# Replacements in a minibinder against a Nudix hydrolase domain

The starting design was an 89-residue helical minibinder, and its target was a Nudix hydrolase domain-containing protein from the Terrabacteria group.

Target sequence: MERVDVAYALLFDERENKVLMVLNKNERWSLPGGGVEKGETLREAAVREAKEETGYDITVGHIAMLNEAFMNNRHIHFITFYAEVVKQPKTIPQEENIVKVEWKNLSEADRLMPYYPKGISALVSQEGAPYTLQD

Starting binder: MTAEEFLEKYKDLPSMAIMALRRFLKPPDDATRKEKESMFYNVYYVMLQDDLLTPEQKEENKKAAISLAEKHLGKEVVAEIIERVLKNQ

Modelled complex:
Amino acid sequence: MERVDVAYALLFDERENKVLMVLNKNERWSLPGGGVEKGETLREAAVREAKEETGYDITVGHIAMLNEAFMNNRHIHFITFYAEVVKQPKTIPQEENIVKVEWKNLSEADRLMPYYPKGISALVSQEGAPYTLQD
Amino acid sequence: MTAEEFLEKYKDLPSMAIMALRRFLKPPDDATRKEKESMFYNVYYVMLQDDLLTPEQKEENKKAAISLAEKHLGKEVVAEIIERVLKNQ
Repeated sequence: MERVDVAYALLFDERENKVLMVLNKNERWSLPGGGVEKGETLREAAVREAKEETGYDITVGHIAMLNEAFMNNRHIHFITFYAEVVKQPKTIPQEENIVKVEWKNLSEADRLMPYYPKGISALVSQEGAPYTLQD
Repeated sequence: MTAEEFLEKYKDLPSMAIMALRRFLKPPDDATRKEKESMFYNVYYVMLQDDLLTPEQKEENKKAAISLAEKHLGKEVVAEIIERVLKNQ
């Protein structure tokens, strides 16, 4: 069984009480993110995927949650980072696998991506754990 | 078996399929019909890809999920959603 790391960016707009989400071609919504590539850190993957899928330049901070799953003959670690917008795009990029990019209210986000034990909505009010790249 | 019975029987399994079905068991009072459709889409999609359920447990999950979804959405909509899930595998 192949081991795969997936890095997600949790971008929360406190003023509007919304999180940024993407609709994939397979008709499933998720936070921006995707597979960590060979030679890439978890931080780099989250930043790269957010740029590719949404056009947003972001920074990431603490780890909001780590989830483990066994799906599609893969052993998967999902790493969700708290993230902040540095620069939003003028236009949404044309990414082959992304159909839409939208800000979703917290209750909708919880329904669309129901894999966090207490929902995405619970994550936005927590501090998480430090992320450190060790030498 | 019912979704409640299935979820109680397998409450200790750390399966994403179990988590998705549990969320769909009691959708929020303000969930729209369209949101309930999306929730069932995810339940069925995840069940097909889950590696922690045996084939027999997947069949139990499938029957429980369909029965629950038909109560919310009706048989025609459920069948259409299943077809879309299978197309997107």

All structures and outcomes here came from computational prediction of the interface, not from measurement.

The binder's second helix lay against the target's Pro114–Pro117 loop, while its third spanned target Arg111, Asn26–Arg28 and Met71. The following binder loop ran alongside target Phe70–Asn73, and the fifth helix reached target Asn26 and Glu27. Each step made replacements in the template, meaning the best binder so far.

## 1. Glu35Ile/Asn88His

Binder Glu35, in the third helix, formed a salt bridge with target Arg111 but lay near the like-charged Glu108. Binder Asn88, in the fifth, touched target Asn26 and hydrogen-bonded to Glu27. Bearing both replacements, the binder was predicted to bind far less strongly. No reliable pose emerged, and this step alone could not apportion the blame.

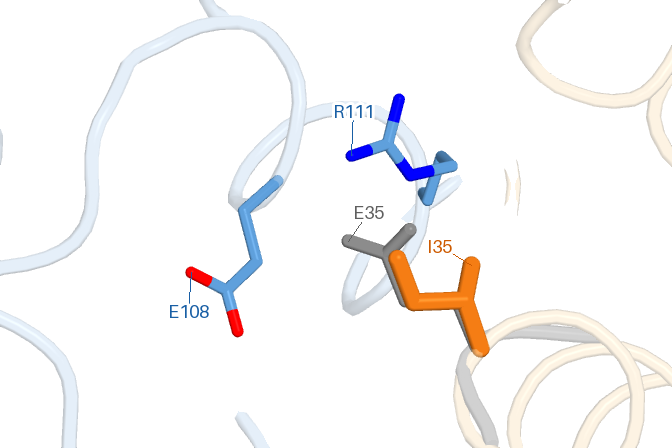
Glu35Ile overlaid on the template's pose near target Glu108 and Arg111, with the old side chain gray, the new one orange and target residues blue. Here and below, any dashes link polar atoms that lie close in one sampled model; the text follows the consensus of the predictions, so the two can differ.

## 2. Arg84Ala

Binder Arg84, in the fifth helix, made a salt bridge with target Glu27. The model suggested that alanine left affinity far lower than before. The binder could not be placed confidently, hinting that the charge pair anchored this helix.

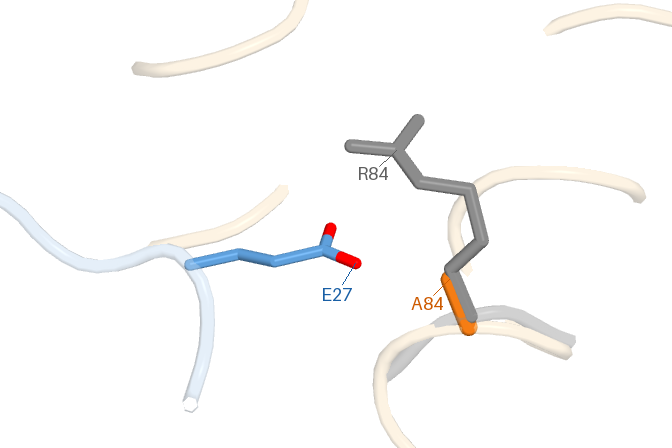
Arg84Ala beside target Glu27.

## 3. Glu35Ile

Binder Glu35, beside target Glu108 and Arg111, was now replaced alone. With Glu35Ile, predicted binding improved, and this design became the template. Isoleucine rested against target Arg111 and Leu112, while binder Tyr41 and Asp50 gained contacts with target Asn26 and Met71, respectively. Nonpolar packing and relief of repulsion probably outweighed the lost salt bridge. The result also implicated Asn88His in step 1.

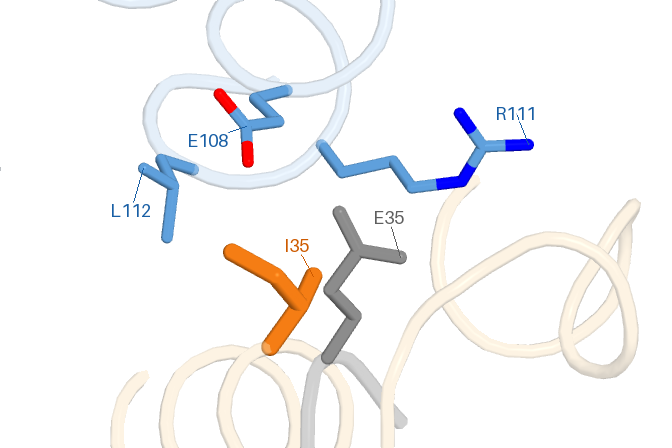
Glu35Ile with target Glu108, Arg111 and Leu112.

## 4. Ala20Met

Binder Ala20, in the second helix, only grazed target Pro114 and Tyr115. Once the binder acquired methionine there, the complex was expected to be far less stable. Methionine packed against both residues, but other contacts vanished, including those of binder Met16 with target Ala69 and binder Met19 with target Tyr116. The added bulk may have displaced the helix.

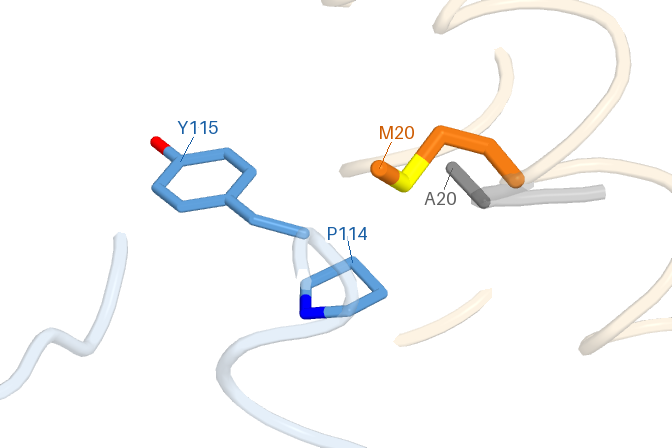
Ala20Met with target Pro114 and Tyr115.

## 5. Met19Gln

Binder Met19, also in the second helix, lay across target Tyr115, Tyr116 and Pro117. Carrying glutamine instead, the binder was predicted to bind much less strongly. Of those contacts, only Tyr115 remained. A polar amide presumably suited this patch of rings poorly.

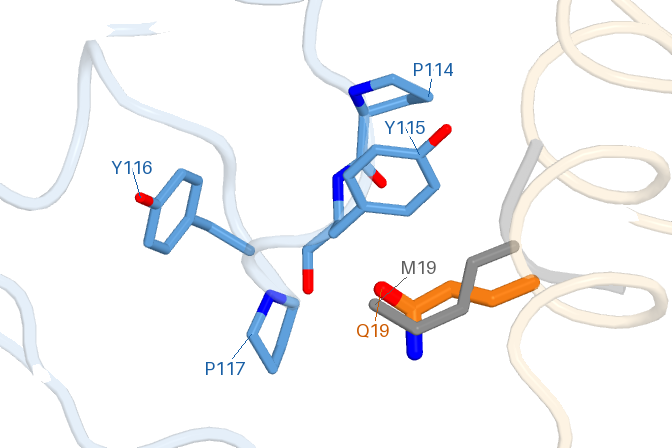
Met19Gln beside the target's Pro114–Pro117 loop.

## 6. Val46Phe/Leu52Ala

Binder Val46, in the third helix, touched target Met71 and Tyr115, and binder Leu52, in the following loop, touched target Phe70. The model put affinity far lower after both replacements and gave no dependable pose. Phenylalanine may have crowded its site, or alanine may have left Phe70 uncovered.

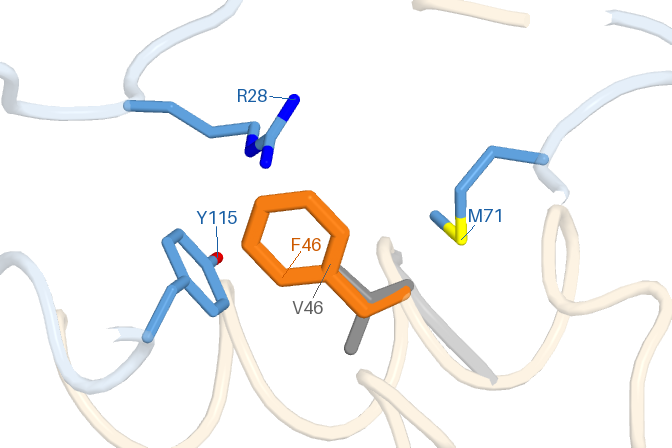
Val46Phe overlaid on the template's pose, with target Arg28, Met71 and Tyr115.

## 7. Met39Val/Tyr45Glu

In the binder's third helix, Met39 leaned on target Arg111, while Tyr45 hydrogen-bonded to target Asn26 and rested on Arg28. With Met39Val/Tyr45Glu, computed binding weakened sharply. The pose was uncertain. Both replacements removed packing surface, so either could have been responsible.

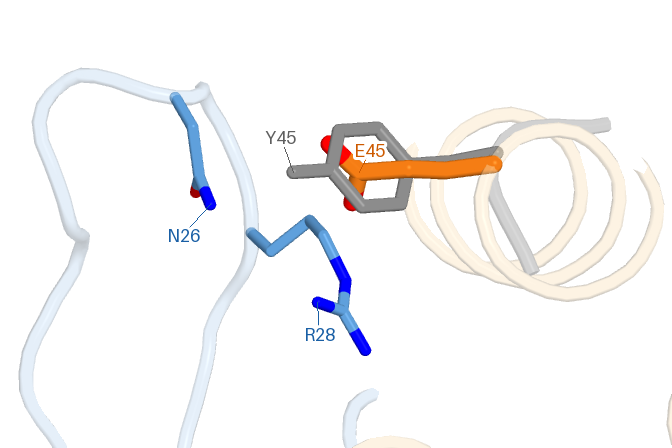
Tyr45Glu overlaid on the template's pose, with target Asn26 and Arg28.

## 8. Pro27Leu

Binder Pro27, in the loop between the second and third helices, had no consistent target contact. Given leucine there, the complex was expected to be much less stable. No trustworthy pose emerged, and contacts did not explain the loss. Perhaps the loop accommodated a large hydrophobic side chain badly.

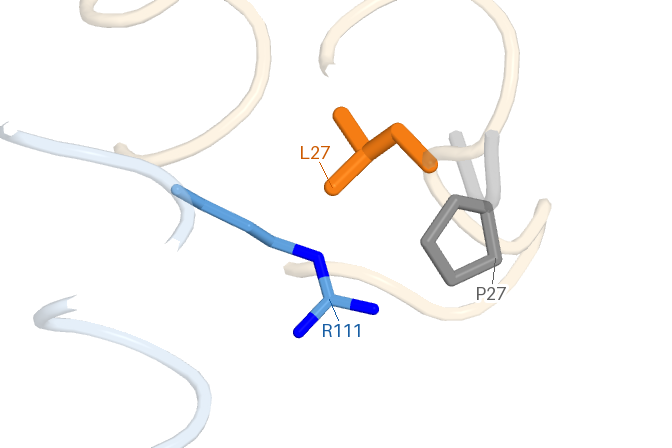
Pro27Leu overlaid on the template's pose, near target Arg111.

## 9. Asp51Ser

Binder loop residue Asp51 paired backbone to backbone with target Phe70, packed against Phe70 and Met71, and hydrogen-bonded to the backbone of Asn72 and Asn73. Bearing serine, the binder was predicted to bind far less strongly. Its placement became uncertain. Shorter and uncharged, serine probably could not grip the target's backbone as the carboxylate had.

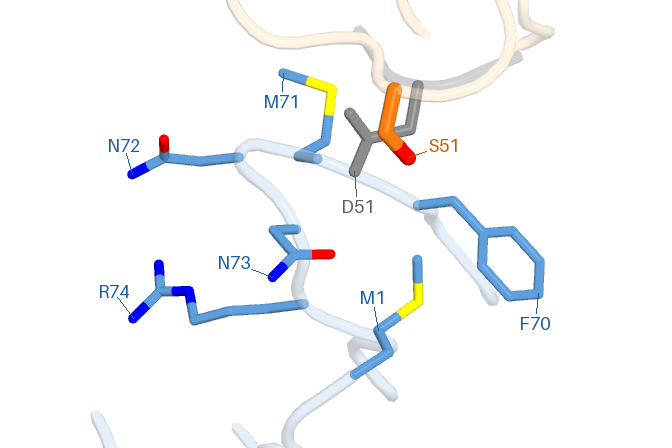
Asp51Ser overlaid on the template's pose, with target Met1 and Phe70–Arg74.

## 10. Met19Leu/Pro27Glu

Binder Met19 covered target Tyr115–Pro117, whereas binder Pro27 lacked a steady partner. The model suggested that the two replacements left affinity about where it was, so the template stayed. Leucine touched only target Tyr115, and binder Arg23 lost its hydrogen bonds to that loop, but the new glutamate formed a salt bridge with target Arg111. Gains and losses may have cancelled, although neither replacement was tested alone.

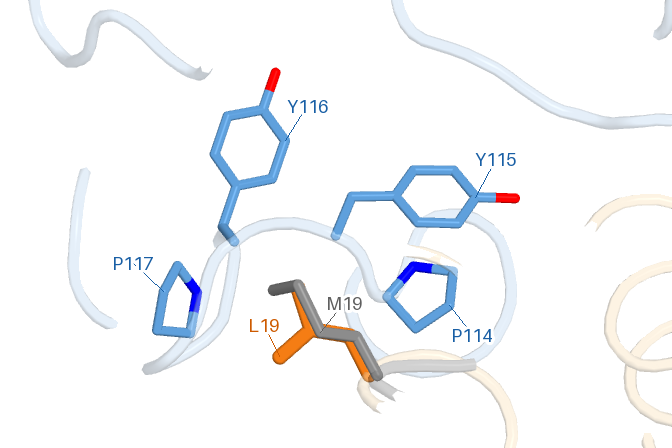
Met19Leu beside the target's Pro114–Pro117 loop.

## 11. Met39Glu/Asn42Ile

On the binder's third helix, Met39 touched target Arg111, and Asn42 hydrogen-bonded to target Arg28 and Tyr115. With both replaced, predicted binding weakened greatly. No convincing pose was found. Isoleucine's side chain cannot hydrogen-bond, and glutamate may have been costly to bury, but their effects could not be separated.

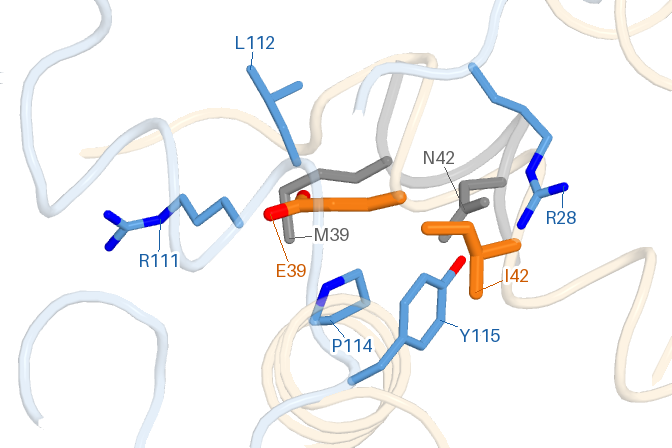
Met39Glu/Asn42Ile overlaid on the template's pose, with target Arg28, Arg111, Leu112, Pro114 and Tyr115.

## 12. Val46Tyr

Binder Val46 sat against target Met71 and Tyr115. Once it became tyrosine, the complex was expected to be far less stable. Tyrosine kept both contacts, reached target Pro114 and hydrogen-bonded to Arg28 and Tyr115, yet binder Met16, Met19 and Tyr41 lost some packing. As may have happened in step 6, an aromatic ring seemed too large for this site.

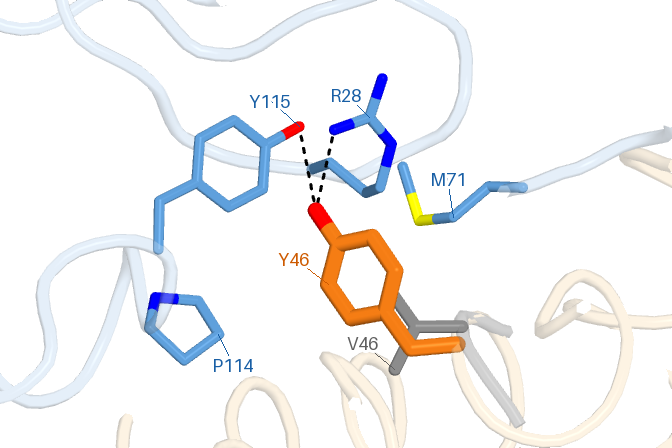
Val46Tyr with target Arg28, Met71, Pro114 and Tyr115.

## 13. Pro28Gln/Tyr45Trp

In the template, binder loop residue Pro28 made no lasting target contact, while binder Tyr45 hydrogen-bonded to target Asn26 and lay on Arg28. Bearing both replacements, the binder was predicted to bind more strongly, and it became the template. Glutamine hydrogen-bonded to target Arg111, and tryptophan covered target Asn26 and Arg28. Binder Arg23, Ala31 and Ile35 also gained contacts with the target helix carrying Arg111. The new hydrogen bond, the broader ring or both may have helped.

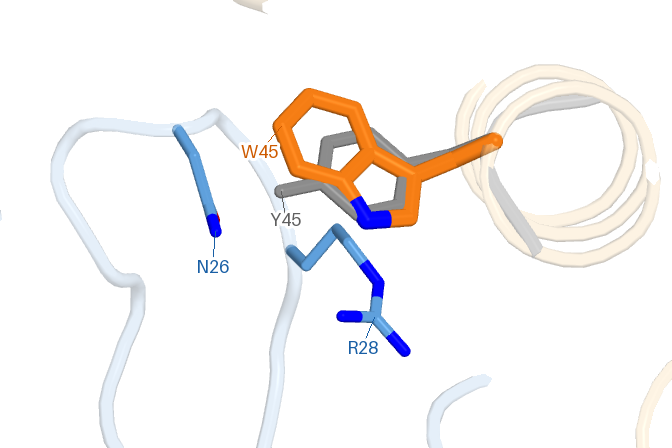
Tyr45Trp with target Asn26 and Arg28.

## 14. Gln49Val

Binder Gln49, ending the third helix, touched target Asn72 and shared a backbone hydrogen bond with it. By the model's estimate, valine left affinity about unchanged, and the template was retained. Valine kept both interactions and also touched target Met71, which binder Asp50 no longer did. The tolerance probably arose because a bond between backbones depends little on the side chain.

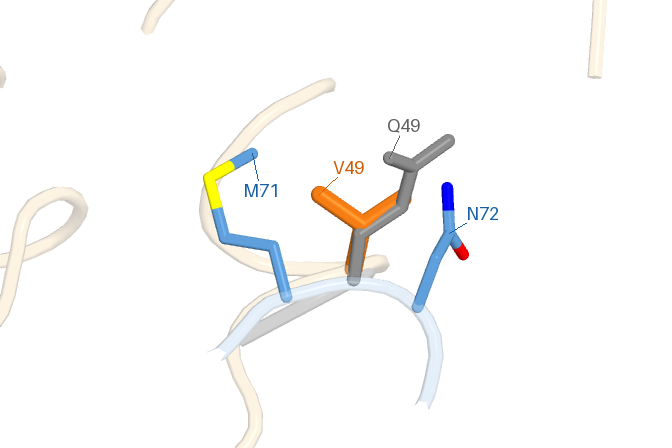
Gln49Val with target Met71 and Asn72.

## 15. Tyr41Asp

Binder Tyr41, in the third helix, lay along target Asn26–Arg28 and hydrogen-bonded to the backbone of Asn26. With Tyr41Asp, modelled binding weakened sharply. Aspartate made only a salt bridge with target Arg28, and binder Pro27 and Gln28 lost hydrogen bonds to target Arg111. The charge pair apparently could not substitute for the ring's broad coverage.

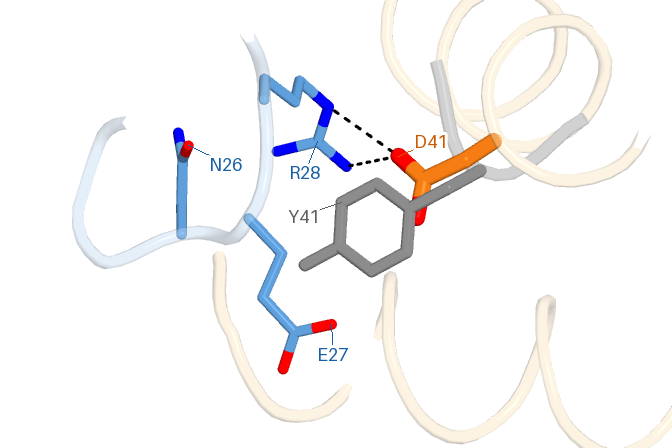
Tyr41Asp with target Asn26, Glu27 and Arg28.

## 16. Ile35Val

Binder Ile35 nestled against target Glu108, Arg111 and Leu112. With valine in its place, the complex was expected to be far less stable. Although only one carbon smaller, valine held no consistent target contact, suggesting that this position needed reach as well as nonpolar character.

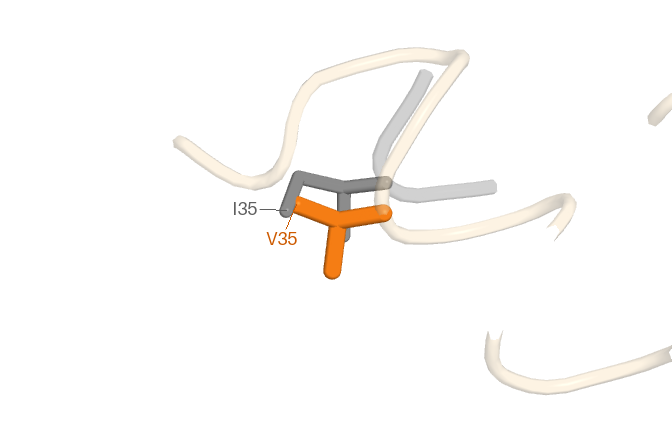
Ile35Val with the template overlaid on the new pose, where no target residue was close enough to draw.

## The final design and what the target favors

The best design came from step 13 and carried Pro28Gln/Glu35Ile/Tyr45Trp. Its interface was modelled with confidence, and its predicted binding was far better than at the start.

Final binder: MTAEEFLEKYKDLPSMAIMALRRFLKPQDDATRKIKESMFYNVYWVMLQDDLLTPEQKEENKKAAISLAEKHLGKEVVAEIIERVLKNQ

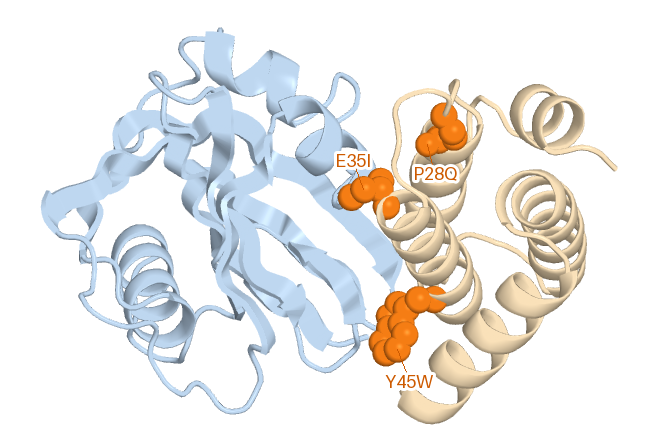
The final complex, with the target pale blue, the binder pale orange and the Pro28Gln/Glu35Ile/Tyr45Trp side chains as orange spheres.

The predictions favored closely fitted nonpolar side chains on the binder: isoleucine at 35 against target Arg111 and Leu112, compact valine at 46 against target Met71 and Tyr115, and small alanine at 20. Methionine, or possibly leucine, suited position 19. Against target Asn26–Arg28, they favored tyrosine at binder position 41 and probably an aromatic ring at 45, though tryptophan was tested only alongside Gln28.

The favored polar anchors were binder Asp51 against the backbone of target Phe70–Asn73, and binder Arg84 and Asn88 against target Glu27. The case for keeping binder Met39, Asn42 and Leu52 rested only on paired replacements, while position 49 accepted either glutamine or valine.

The predictions argued against extra bulk at binder positions 20 and 46, a shorter side chain at 35, glutamine at 19, leucine at 27 and aspartate at 41. New local contacts were no guarantee of improvement when the rest of the interface lost its fit.